The target is a Cupin 2 conserved barrel domain-containing protein, possibly a single domain of it, with this sequence: MTMISKDRDVAFHRKGWGYEKLMANSELYCGKLLVVETGLRCSIHFHKLKDETFYIQDGCIIMRVWEDDSHGWPTGPMVFLEEFPNIEHGSEFLMEKGDRLVIPPNTPHQFIGVDAQSTIIEISTQHFEDDSYRIQKGD

The site spans several strands and their neighboring loops. The binder is a 113-residue nanobody, which starts as: DVQLQASGGGSVQAGGSLRLSCVASQNISRFRYMGWYRQVPGSQRERVALIYYDGISLAGSVEGRFTISRDNAKNSIYLQMNNLKPEDSAVYYCRAEKNGDYWGQGTQVTVSS

Folding the sequences together gives this model.
């Protein structure tokens, strides 16, 4: 059944770095709108199930990515990373409006706002709340 | 704590050149990125140029006219501004980021027609 949803009825989650809106989450796919403020960052985290693409609709961010676990990052469900020595050695990508980056499962990542406000579209497989493994707390 | 000192602003005629300098109080190789922003009264700061690791980003409005560079030995970045236009008139701010966001006090650039 085709249904309209008004913006005020879209699931909204305030974060220390800005906010997110859950545009869609079905068994087949998930779409989120992420709005990040300058200098603020999400957690460094990874997913065991989610395969996602980040697309920059407006603004500019830095995406930090750790593509190989040969650096020994933790695999537990919740991680506090003051003891993880490789955190400073990730790859960093400047992403501007129109850029996109694929983040496969088991890939730690973090975005950091550069412009005053940046808008990111996250396209992914289904989102599960227990599929986020935090390595380091963000803002 | 990081302090950034921007300098090199001034008045020039359209078509002229200026070079801005930003000196950091710490080793700049430690920053994730540094760059230049500009602001006219009543508007938000606009990103002009960034330098990060081996990469550079320039705003489309200045591409081909401005160049950003870095000198680690002098803890400095520079913005070479060529073929200046009246719309380039603004206060230019230096920025640096690494586990904190730092801004310089700004330097005025005025381009007269």
């Amino acid at each position: 059944m085709t249904m309209i949803s008004k913006d005020r009825d879209v699931a909204f989650h305030r974060k220390g770095w800005g906010y997110e809106k859950l545009m869609a989450n079905s068994e087949l796919y998930c779409g989120k709108l992420l709005v990040v403020e300058t200098g603020l960052r999400c957690s460094i985290h990874f997913h065991k199930l989610k395969d996602e693409t980040f697309y920059i609709q407006d603004g500019c961010i830095i995406m930090r990515v750790w593509e190989d676990d040969s650096h020994g990052w933790p695999t537990g469900p919740m991680v506090f990373l003051e003891e993880f020595p490789n955190i400073e050695h990730g790859s960093e990508f400047l992403m501007e409006k129109g850029d996109r980056l694929v983040i496969p499962p088991n890939t730690p990542h973090q975005f950091i706002g550069v412009d005053a406000q940046s808008t990111i579209i996250e396209i992914s497989t289904q989102h599960f709340e227990d599929d986020s493994y935090r390595i380091q707390k963000g803002d | 704590d990081v302090q950034l000192q921007a300098s090199g602003g001034g008045s020039v005629q359209a078509g002229g050149s200026l070079r801005l300098s930003c000196v950091a109080s710490q080793n700049i190789s430690r920053f994730r990125y540094m760059g230049w922003y500009r602001q006219v009264p009543g508007s938000q700061r606009e990103r002009v140029a960034l330098i990060y690791y081996d990469g550079i980003s320039l705003a489309g409005s200045v591409e081909g006219r401005f160049t950003i560079s870095r000198d680690n030995a002098k803890n400095s970045i520079y913005l070479q501004m060529n073929n200046l236009k009246p719309e380039d008139s603004a206060v230019y701010y230096c920025r640096a980021e690494k586990n904190g966001d730092y801004w310089g006090q700004g330097t005025q650039v005025t381009v007269s027609s």

On the target, nonpolar C60, I62, L94, I112 and V114 lie among basic R41 and R64 and acidic E92, E96 and D115. Numbering runs sequentially along each chain and follows no antibody scheme. All structures and binding outcomes here are computational estimates, and none has been measured. Each design makes one swap in the incumbent, the best design so far.

The binder's L50, in CDR2, rests against target L94. What does L50K do?

Prediction: The swap is deleterious, and the starting design remains the incumbent. No reliable pose emerges, so the reason is uncertain, but a charge may be costly beside a nonpolar surface.

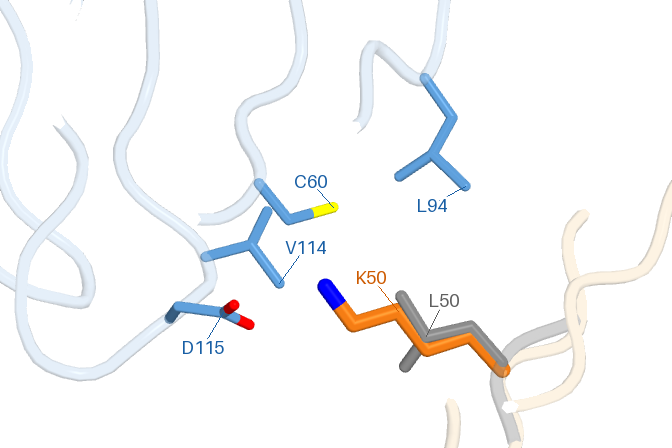
L50K is overlaid on the earlier pose near target C60, L94, V114 and D115, with the old side chain gray, the new one orange and target residues blue. Dashes in these pictures mark polar contacts in a single prediction; the description keeps to bonds found in a majority of the models.

In CDR1, the binder's R32 touches target I62 and I112 and forms a salt bridge with E92, while lying close to R41 and R64. How does R32I fare?

Prediction: It is beneficial and becomes the incumbent. I32 lies against target R64 and I112. Elsewhere, binder R30 pairs with target E88, binder Y52 reaches target I62, and binder D54 hydrogen-bonds to the target's E92 backbone, while binder S57 loses its bond to target E96. Relief from repulsion between positive charges probably outweighs the lost salt bridge.

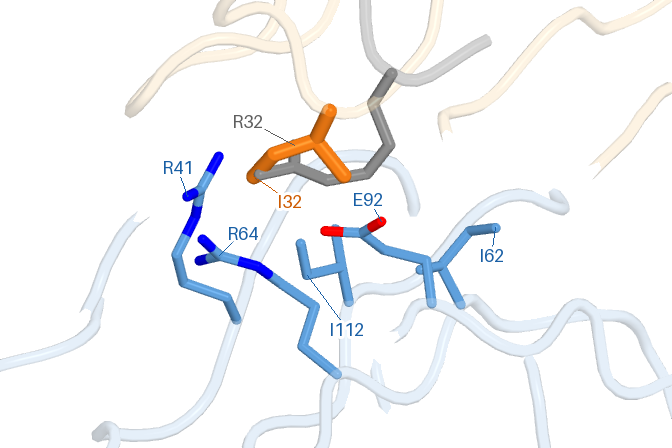
R32I is shown with target R41, I62, R64, E92 and I112.

The binder's E97, in CDR3, makes a salt bridge with target R41 and touches I112. What follows from E97N?

Prediction: The effect is beneficial, and the swap is kept. N97 hydrogen-bonds to target R41 and the G39 backbone, and binder Y33 gains a bond to the target's G113 backbone. An amide can both donate and accept hydrogen bonds, which may suit this loop better than a carboxylate does.

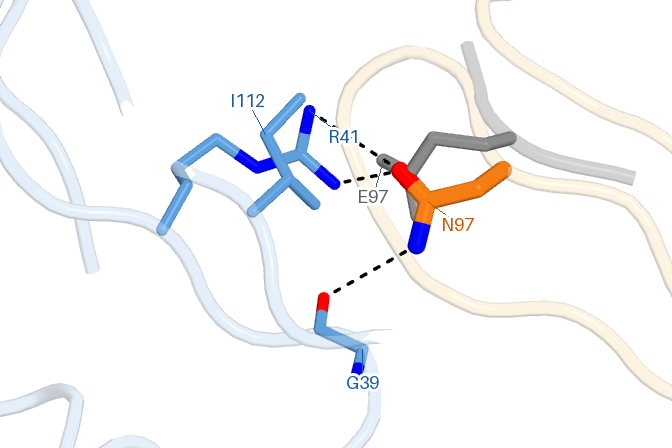
E97N is shown with target G39, R41 and I112.

Besides that backbone bond, the binder's Y33 in CDR1 has contacts with target I62 and V114. What happens with Y33Q?

Prediction: This design is strongly deleterious and is dropped. It cannot be placed on the target with confidence. Flexible, polar glutamine is probably a poor substitute for a ring on this nonpolar patch.

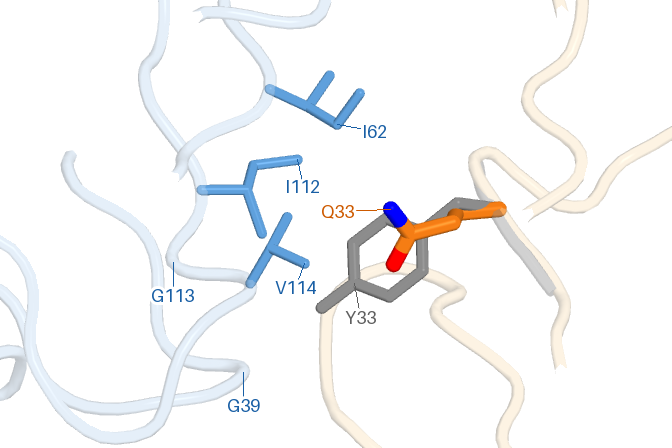
Y33Q is overlaid on the earlier pose near target I62, G113 and V114.

The binder's I32 sits against target R64 and I112. What comes of exchanging it for its isomer, I32L?

Prediction: The exchange is strongly deleterious, so I32 stays. L32 touches target G39 instead. Binder Y53 takes over the contacts with target R64 and I112, but binder N97 and K98 lose their hydrogen bonds to the target's G39 and R41 loop. Moving the side chain's branch point apparently unsettles CDR3.

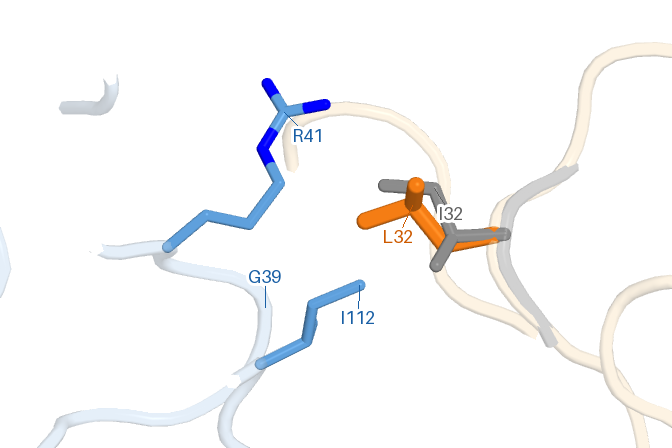
I32L is shown near target G39, R41 and I112, with the old binder overlaid on the new pose.

In CDR2, the binder's Y52 covers target I62 and L94. What is the effect of Y52F, which removes its hydroxyl?

Prediction: It is strongly deleterious, and the incumbent stands. No dependable pose is found. The hydroxyl has no identified hydrogen bond to the target, so the contacts leave this result unexplained.

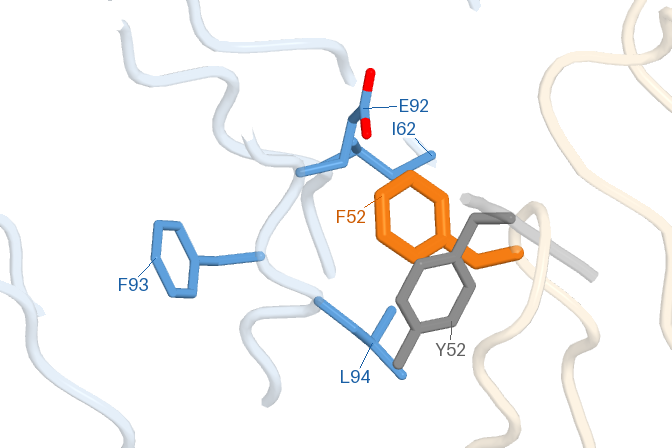
Y52F is shown with target I62, E92, F93 and L94.

The binder's G100, in CDR3, only grazes target R41. How does G100Y compare?

Prediction: The swap is neutral and is not carried forward. Y100 also just brushes R41, while binder D54 gains a contact with target E92. The added ring seems to find little to engage.

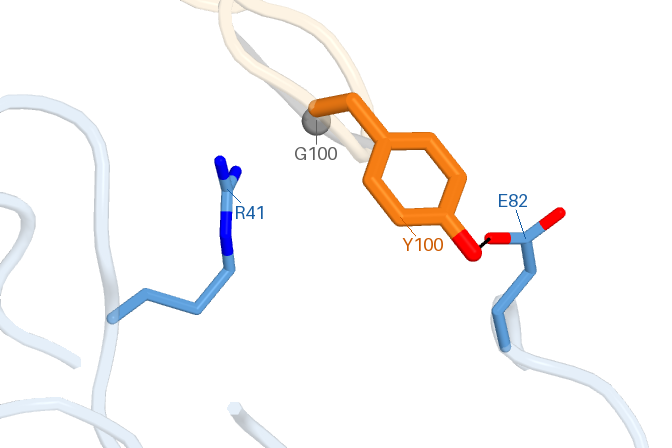
G100Y is shown with target R41 and E82.

The binder's Y33 lies on target I62 and V114 and bonds to the G113 backbone. What does Y33L bring?

Prediction: Leucine is strongly deleterious here, and Y33 is retained. Of those three target contacts, only I62 survives. Being nonpolar appears insufficient without a ring's reach and flat face.

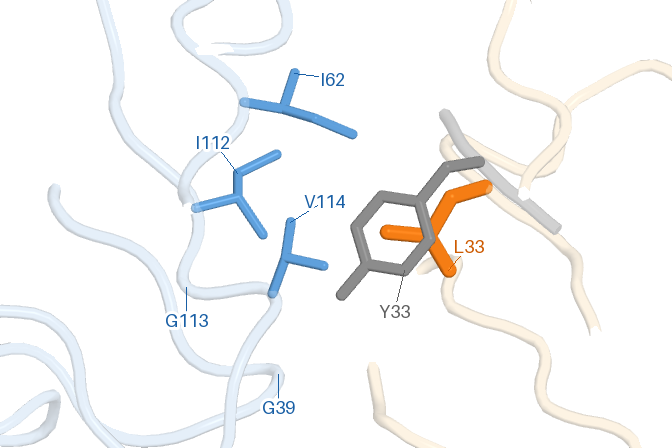
Y33L is shown with target I62, G113 and V114.

In the incumbent, the binder's L50 now contacts target V114. How does L50Y turn out?

Prediction: It is strongly deleterious and is discarded. Y50 still meets V114, and binder Y37 gains a hydrogen bond to that target residue's backbone, so the contacts do not account for the drop. Together with L50K, this may indicate a preference for a modest aliphatic side chain.

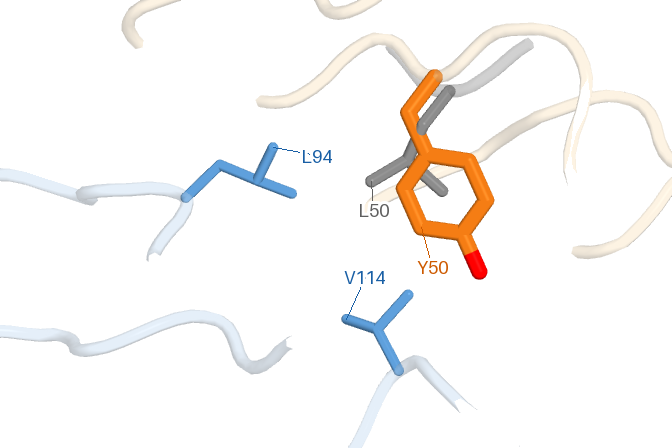
L50Y is shown with target L94 and V114.

What does Y33F do at the binder tyrosine that touches target I62 and V114 and bonds to G113?

Prediction: The result is neutral, and the incumbent keeps Y33. F33 holds both nonpolar contacts without the hydrogen bond. The pose shifts: binder Y53 meets target R64 and I112, and binder Y52 bonds to the target's L94 backbone, while binder I32 leaves target R64 and binder N97 loses both its bonds. Set beside glutamine and leucine, phenylalanine suggests that the ring matters more here than the hydroxyl.

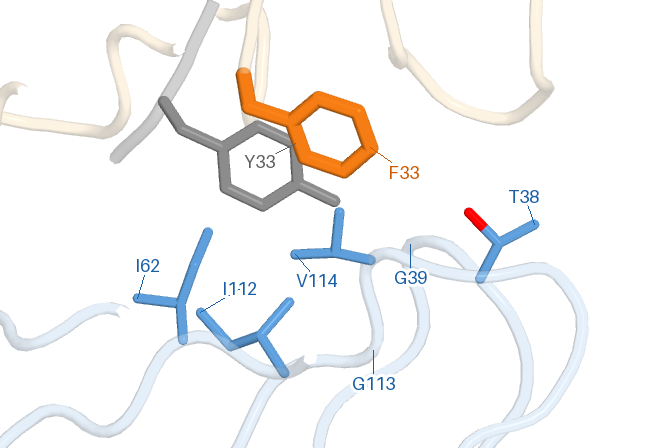
Y33F is shown with target I62, I112, G113 and V114.

The binder's N99, in CDR3, makes only glancing contact with target R41. What results from N99D?

Prediction: The swap is beneficial, giving a new incumbent. D99 remains at the fringe of R41, and no new contact explains the gain. Longer-range attraction between the acid and the arginine is one possibility.

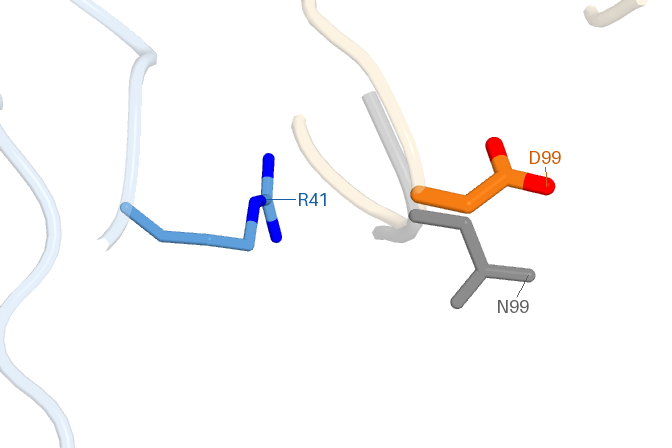
N99D is shown with target R41.

The ring of binder Y52 rests on target I62 and L94. How does Y52R fare?

Prediction: Arginine is strongly deleterious, so Y52 stays. R52 keeps I62 but loses L94. Binder R47 leaves target C60, the backbone of binder Y53 loses its bond to target E92, and binder D54 now lies near that same acid. Lost packing and repulsion may contribute, although Y52F suggests that a ring alone is not enough either.

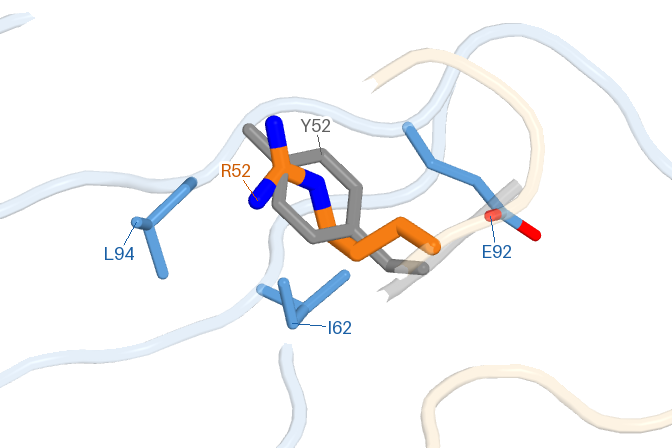
Y52R is shown with target I62, E92 and L94.

The binder's G55, in CDR2, has no consistent contact with the target. What follows from G55N?

Prediction: This swap is deleterious and is left behind. N55 hydrogen-bonds to target E92, and binder Y53 reaches target R64. However, binder I32 loses target R64 and I112, and binder L50 loses target V114. The new bond seems to come at the price of more valuable packing.

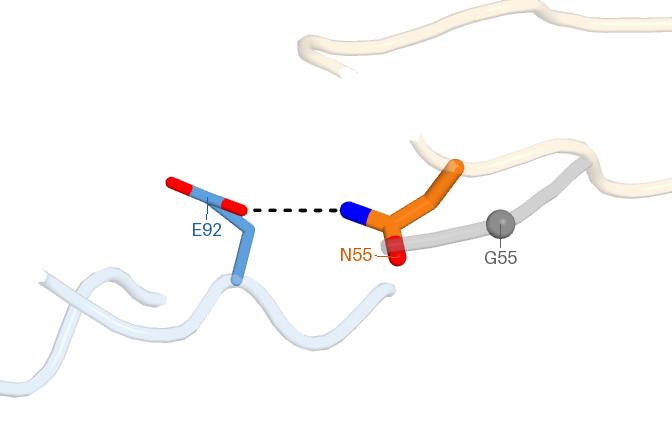
G55N is shown with target E92.

In CDR1, the binder's F31 makes no lasting target contact. What does F31M do?

Prediction: It is neutral, leaving the incumbent in place. M31 finds no steady partner either, which probably explains the tolerance.

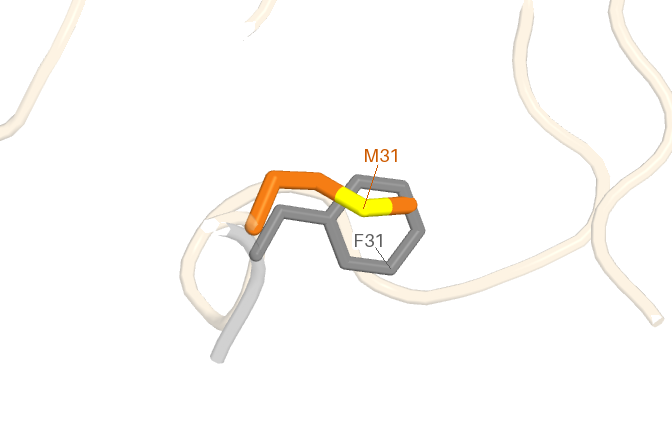
F31M is shown with no target residue near enough to draw.

The binder's D54, in CDR2, hydrogen-bonds to the backbone of target E92. What comes of reversing its charge with D54R?

Prediction: The reversal is neutral and is not adopted. R54 instead bonds to the target's G90 backbone and leans on S91, apparently an even trade.

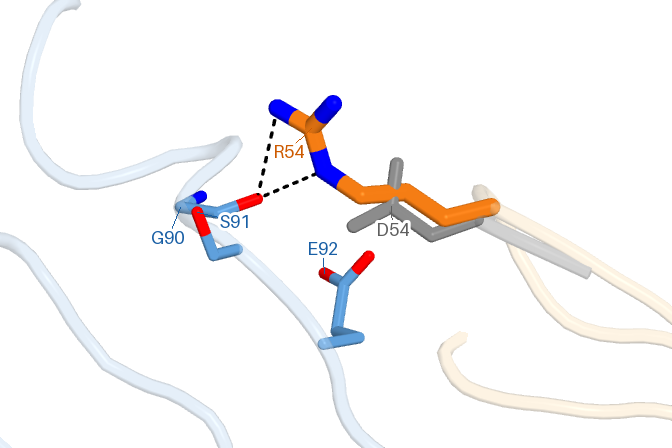
D54R is shown with target G90, S91 and E92.

The best design overall carries R32I, E97N and N99D. Together they are predicted to be strongly beneficial relative to the start, with moderate confidence in the modelled interface. Its sequence is: DVQLQASGGGSVQAGGSLRLSCVASQNISRFIYMGWYRQVPGSQRERVALIYYDGISLAGSVEGRFTISRDNAKNSIYLQMNNLKPEDSAVYYCRANKDGDYWGQGTQVTVSS

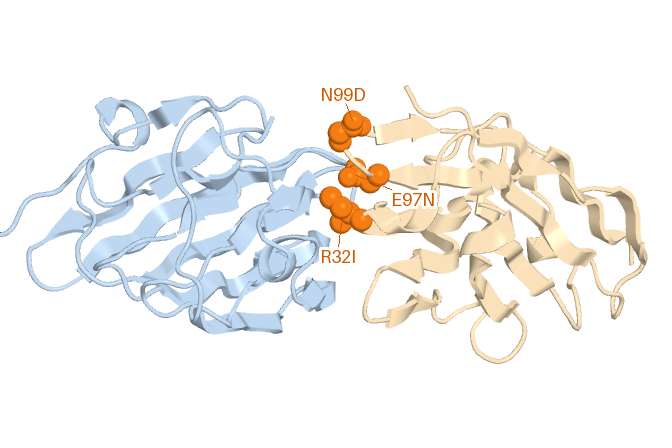
The whole final complex is shown with the target pale blue, the binder pale orange and the side chains that differ from the start as orange spheres.

The predictions favor a binder that covers the target's nonpolar patch with closely fitting side chains: isoleucine at 32 against target R64 and I112, an aromatic ring at 33 over I62 and V114, leucine at 50 beside V114, and tyrosine at 52 on I62 and L94. Near target R41, they favor an amide at binder position 97 and an acid at 99. Polar contacts left untested complete the modelled interface, including binder R47 with target D115, binder R95 with target T38 and the V114 backbone, and the backbones of binder Y53 and K98 with target E92 and R41, respectively.

Binder positions 31, 54 and 100 each tolerate the one swap tried. The predictions argue against arginine or leucine at 32, losing the ring at 33, lysine or tyrosine at 50, phenylalanine or arginine at 52, and asparagine in place of glycine at 55.